# Side chains at the interface: a minibinder against a glycosyl transferase family 3 domain-containing protein

The target is a glycosyl transferase family 3 domain-containing protein, and the sequence used here may represent just one domain of it. Its site is mostly helical, a surface rich in leucine and alanine with polar residues among them and a few loop residues at the edges.

Target sequence: MFAVRSGVDYEDALVHLSTLLKGAFATNLKALELAKGTCRDLLLSNDHGLDSAKAVVEALLDGVERQQLAGRKMVPGI

The binder has 69 residues and meets this surface with two helices.

Starting binder sequence: SNLEERQRRLKSSLIAITIAQIAVGAAVVKPDIAENPDEDGEIIEESKEVIAQFEQHIKELEELLAAVN

Every structure here is a prediction, and each verdict on binding comes from those models without any measurement. Each trial alters the current lead, the best design so far, and is judged against it.

## Trial 1: L64G

What happens when a leucine near the end of the binder's second helix becomes glycine? L64G scores far below the starting design. Binder Leu64 rests against Ala13, His16 and Leu17 of the target, and without it the binder cannot be placed reliably. Glycine removes the nonpolar side chain and tends to loosen a helix, so both effects may contribute.

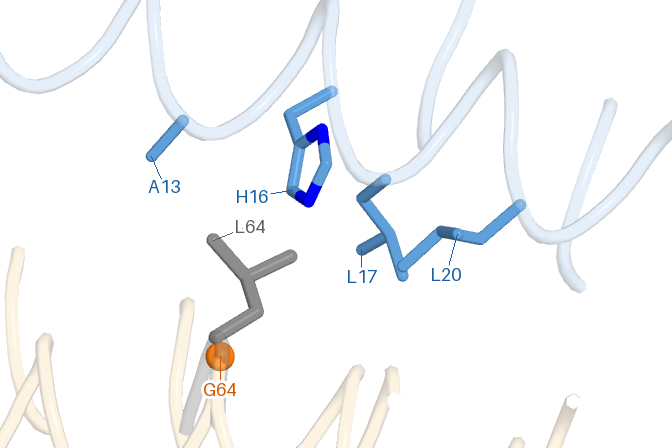
L64G beside target Ala13, His16, Leu17 and Leu20, with the old side chain gray, the new residue orange and the target blue. Here and below, any dashes link polar atoms that lie close in one sampled model; only those that persist from model to model count as bonds in the text.

## Trial 2: L64R

How does arginine fare in the same place? L64R is a poorer predicted binder than the starting design, which remains the current lead. The modelled pose is again uncertain. Arginine is long but ends in a charge, which probably suits the patch around target Ala13 and Leu17 less well than leucine's branched hydrocarbon.

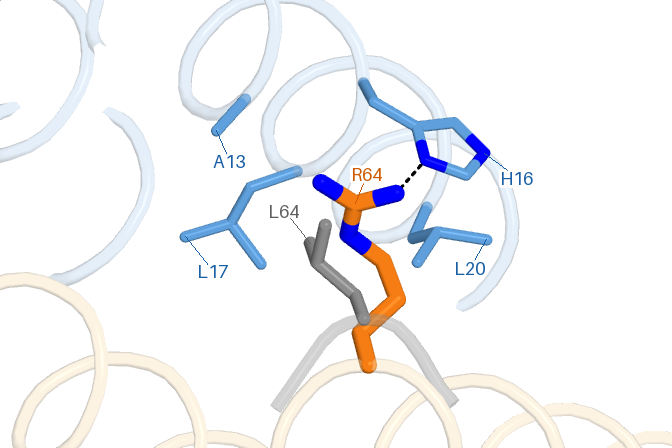
L64R with target Ala13, His16, Leu17 and Leu20.

## Trial 3: L10S and E46I

What if one position becomes more polar and another less so? Together, L10S and E46I score below the current lead and are dropped. Binder Leu10 lies against target Leu60, which Ser10 only grazes. On the second helix, Ile46 meets target Leu34 just as Glu46 does. Either the reduced packing or the lost charge could matter, and this trial cannot separate them.

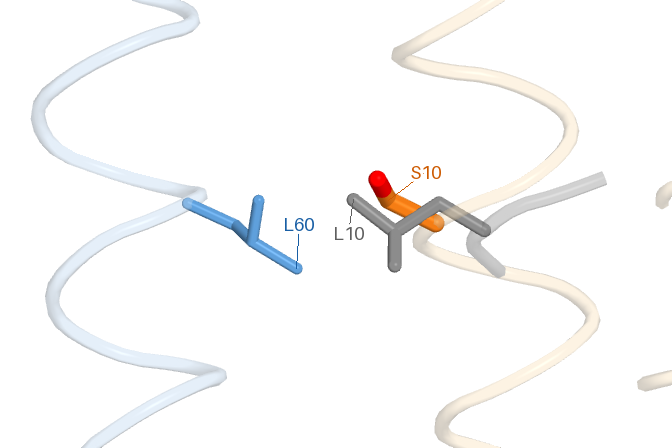
L10S next to target Leu60.

## Trial 4: V29M

What does a longer side chain do late in the first helix? V29M scores above the starting design and becomes the current lead. Binder Val29 scarcely reaches target Ala31, whereas Met29 settles against it. The flexible, nonpolar methionine plausibly fills space that valine leaves open, and the gain comes even though binder Val28 loses its contact with target Leu43.

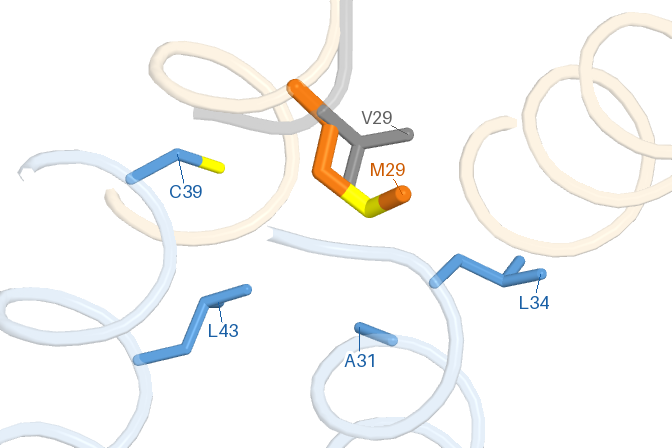
V29M among target Ala31, Leu34, Cys39 and Leu43.

## Trial 5: I22E and H57Y

How does the interface respond to a new charge and a larger ring? I22E with H57Y gives a far poorer predicted binder, and neither is kept. In the current lead, Ile22 and His57 converge on target Ala24. His57 also lies against target Gly23 and Thr27, hydrogen bonding to Thr27 and to the backbone of Gly23. The variant has no dependable pose. Burying glutamate may be costly, and tyrosine may not reproduce histidine's bonds, but their shares of the loss are unknown.

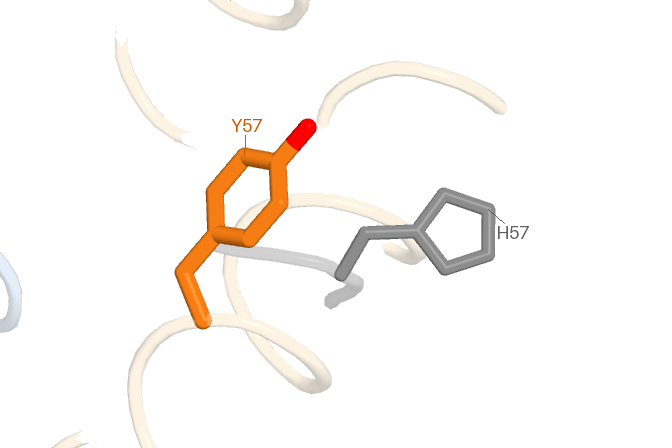
H57Y, with the previous binder superimposed on the new pose.

## Trial 6: L10S

What does serine at binder position 10 do alone? L10S scores about level with the current lead and is not adopted. Leucine's packing against target Leu60 gives way to glancing contacts with Tyr10 and Leu60, while binder Val28 regains target Leu43. The leucine therefore seems dispensable. This points to E46I, or the pairing, as the trouble in trial 3, although that design lacks Met29.

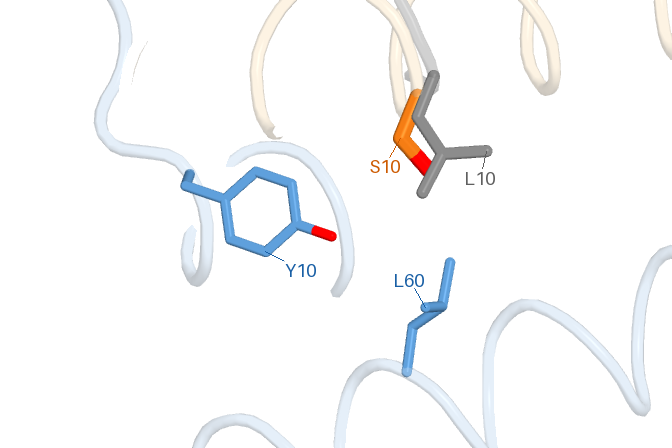
L10S with target Tyr10 and Leu60.

## Trial 7: L61V

Does shortening a leucine on the second helix make a difference? L61V leaves predicted binding essentially unchanged, so the current lead stands. Binder Val61 still reaches target Leu20, suggesting that either nonpolar side chain serves. Elsewhere, binder Thr18 picks up target Leu17 and binder Val24 picks up target Asn46, yet these added contacts bring no clear benefit.

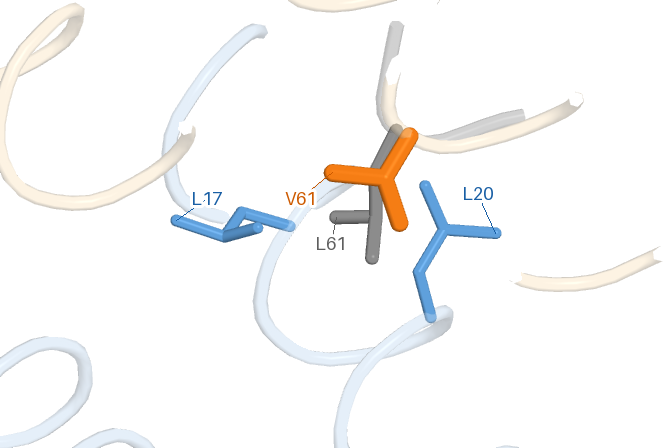
L61V near target Leu17 and Leu20.

## Trial 8: Q7R and Q21L

What follows from replacing two glutamines on the first helix? Q7R with Q21L scores far below the current lead, and the pair is set aside. Binder Gln7 leans on target Tyr10, while Gln21 covers target Gly49 and hydrogen bonds through its backbone to target Asn46. The new complex is too uncertain to read. One substitution adds a charge and the other removes a polar amide, and this trial alone does not tell us which matters.

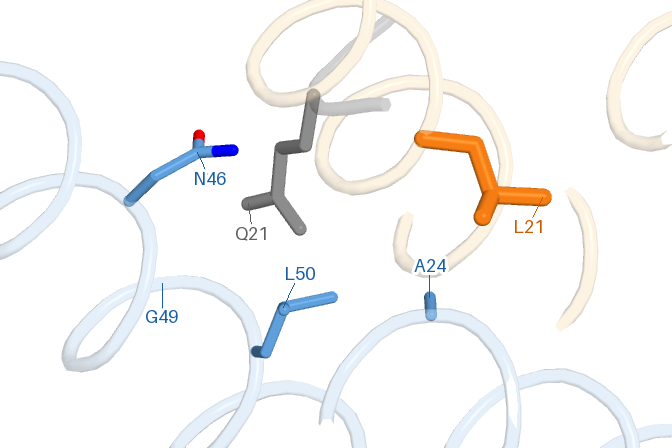
Q21L with target Ala24, Asn46, Gly49 and Leu50.

## Trial 9: I15D and S47P

What comes of aspartate in one helix and proline in the other? The variant with I15D and S47P is a far poorer predicted binder and is discarded. Binder Ile15 normally sits against target Leu17, while Ser47 only brushes target Leu34. No trustworthy arrangement emerges after the substitutions. Aspartate would put a charge against a leucine, and proline interrupts a helix's backbone hydrogen bonds, so either could be responsible.

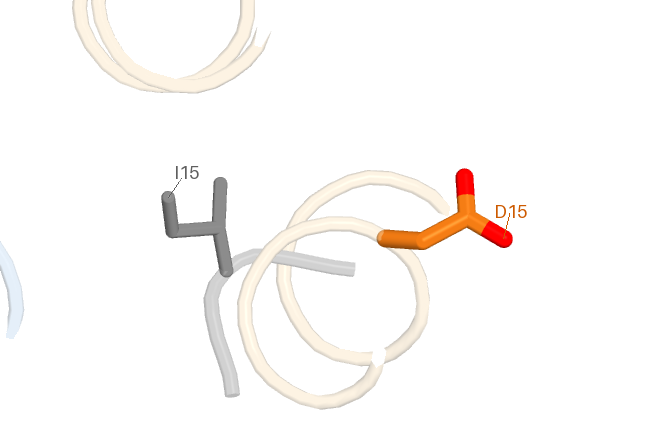
I15D, with the earlier binder overlaid on the new pose.

## Trial 10: L10T and D32V

And if threonine and valine enter toward opposite ends of the first helix? L10T with D32V scores above the current lead, and both are carried forward. Binder Asp32 contacts target Cys39, whereas Val32 reaches both Cys39 and Ala35. Thr10 gives up leucine's packing and only skims target Tyr10 and Leu60. Binder Val28 also recovers target Leu43, and Gln53 gains packing against target Thr27.

Trading a charge for a nonpolar group beside alanine and cysteine is an appealing explanation, but neither substitution is tested alone.

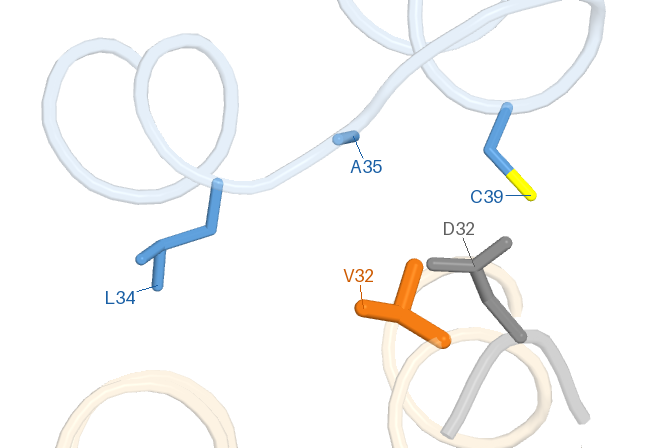
D32V beside target Leu34, Ala35 and Cys39.

## Trial 11: V50F and H57W

How do bigger aromatic side chains fare along the second helix? V50F with H57W scores far below the current lead, which stays in place. Binder Val50 fits against target Lys30 and Ala31, and His57 makes its hydrogen bonds at target Gly23 and Thr27. With the larger rings, the binder's position becomes doubtful. Small target residues let helices approach closely, so extra bulk at either position may force them apart.

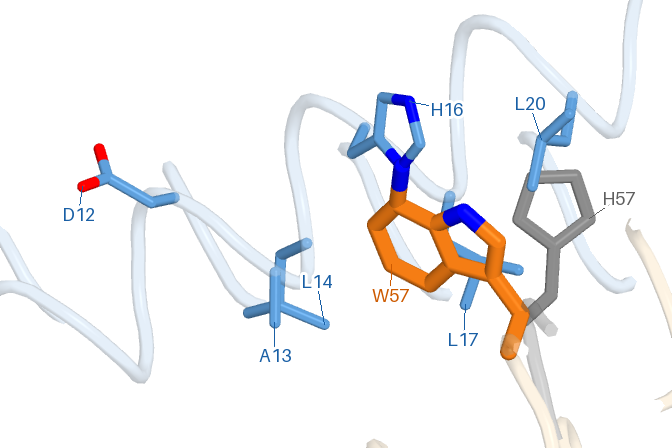
H57W, with the previous binder superimposed on the new pose and target Asp12, Ala13, Leu14, His16, Leu17 and Leu20 drawn.

## Trial 12: S47M and F54D

What if a serine grows to methionine while a phenylalanine becomes aspartate? S47M with F54D makes a much poorer predicted binder, and both are left behind. Binder Ser47 hardly meets target Leu34, but Phe54 spreads across target Thr27, Asn28 and Ala31. The variant yields no reliable set of contacts. Replacing a broad ring with a short, charged group is a likely cost, though an effect of Met47 cannot be excluded.

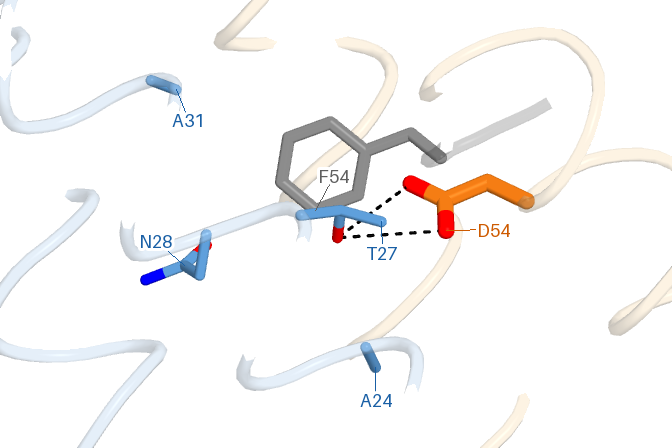
F54D with target Ala24, Thr27, Asn28 and Ala31.

## Trial 13: Q21L and L61V

How do two familiar substitutions behave as a pair? Q21L with L61V is a better predicted binder and takes over as the current lead. Binder Leu21 keeps the hydrogen bond to target Asn46, which uses the binder's backbone, and extends its packing from target Gly49 to Leu50. Val61 stays on target Leu20, and the extra contacts of binder Thr18 and Val24 from trial 7 return.

Because L61V alone makes little difference in that earlier design, the gain probably owes more to leucine meeting a nonpolar neighbor. By similar reasoning, the loss in trial 8 more likely reflects Q7R or that particular combination.

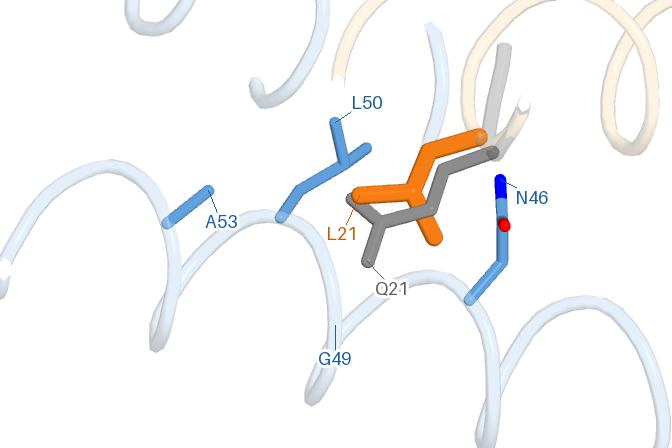
Q21L among target Asn46, Gly49, Leu50 and Ala53.

## Trial 14: V50R and F54Y

What do polar groups do at the two second-helix positions facing target Ala31? V50R with F54Y scores far below the current lead and is not retained. Binder Arg50 keeps valine's contact with target Lys30 but loses Ala31. Tyr54 preserves phenylalanine's packing and adds a hydrogen bond to target Asn28. Arginine beside lysine may be repelled, and the tyrosine hydroxyl may be costly to bury. Whatever the cause, an extra hydrogen bond does not guarantee better predicted binding.

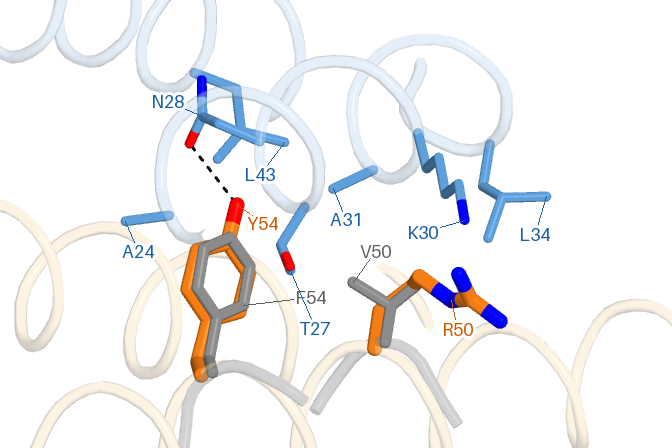
V50R and F54Y with target Ala24, Thr27, Asn28, Lys30, Ala31, Leu34 and Leu43.

## Trial 15: K11A

What happens when a lysine on the first helix is trimmed to alanine? K11A scores above the current lead and is kept. Binder Lys11 rests on target Tyr10 and hydrogen bonds to the backbone of target Val8. Ala11 retains only the tyrosine contact, so the contacts do not explain the gain. Alanine may steady the helix, or avoid the cost of pinning down a long, charged chain.

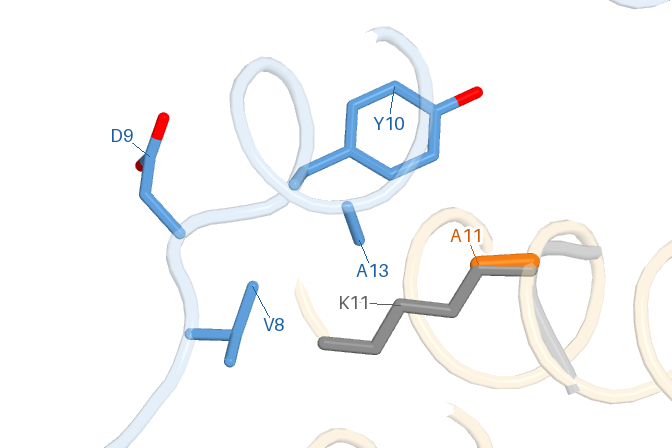
K11A near target Val8, Asp9, Tyr10 and Ala13.

## Trial 16: L64G and A67E

How does glycine at binder position 64 fare in this design, with a glutamate nearby? L64G with A67E is a poorer predicted binder than the current lead. Gly64 only brushes target His16, where leucine covers Ala13, His16 and Leu17. Glu67 finds no consistent partner, while Ala67 lightly touches target Arg5 and Val8. Binder Leu65 now meets target Ala13 and His16, apparently without making up the difference. The result agrees with trial 1, although A67E may contribute.

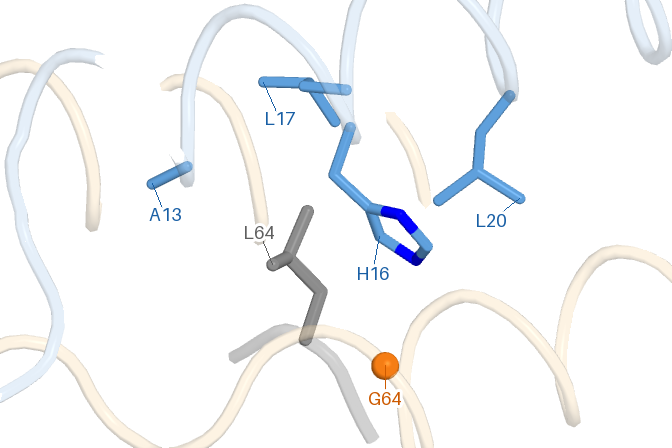
L64G shown with target Ala13, His16, Leu17 and Leu20.

## What this target wants from a binder

The best design overall comes from trial 15. It carries L10T, K11A, Q21L, V29M, D32V and L61V, scores far above the starting design, and has a confidently predicted interface.

Final binder sequence: SNLEERQRRTASSLIAITIALIAVGAAVMKPVIAENPDEDGEIIEESKEVIAQFEQHIKEVEELLAAVN

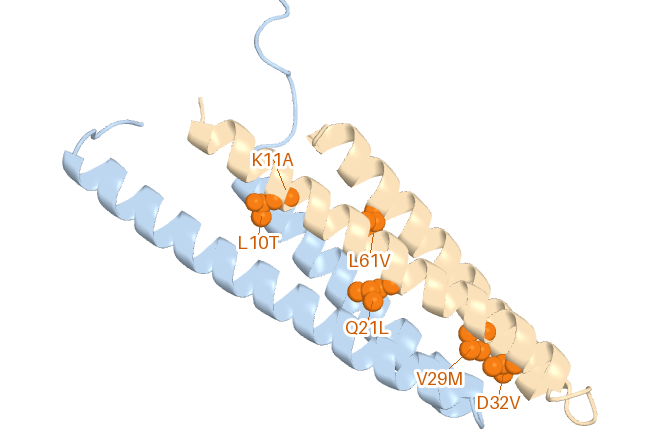
The whole final complex, with the target pale blue, the binder pale orange and side chains that differ from the start as orange spheres.

The predictions favor a largely nonpolar face on the first helix. Binder Leu14, Ile15, Thr18 and Ile22 meet target Val56, Leu17, Leu21 and Ala24, while binder Leu21 covers target Gly49 and Leu50. Farther along, Val28, Met29 and Val32 address the target from Ala31 to Leu43, with methionine preferred to valine at position 29. Alanine is preferred to lysine at binder position 11, and position 10 tolerates a small polar residue.

On the second helix, the predictions favor keeping compact Val50, aromatic Phe54 and hydrogen-bonding His57 against the target stretch from Gly23 to Ala31, though the evidence comes from paired substitutions. Binder position 61 accepts leucine or valine, and position 64 does best with leucine against target Ala13, His16 and Leu17.

The clearest things to avoid are glycine and arginine at binder position 64. The paired trials also caution against charges at positions 7, 15, 22, 50 and 54, larger rings at 50 and 57, and proline within a helix. Overall, predicted binding here seems to depend more on well-fitted nonpolar side chains than on additional hydrogen bonds.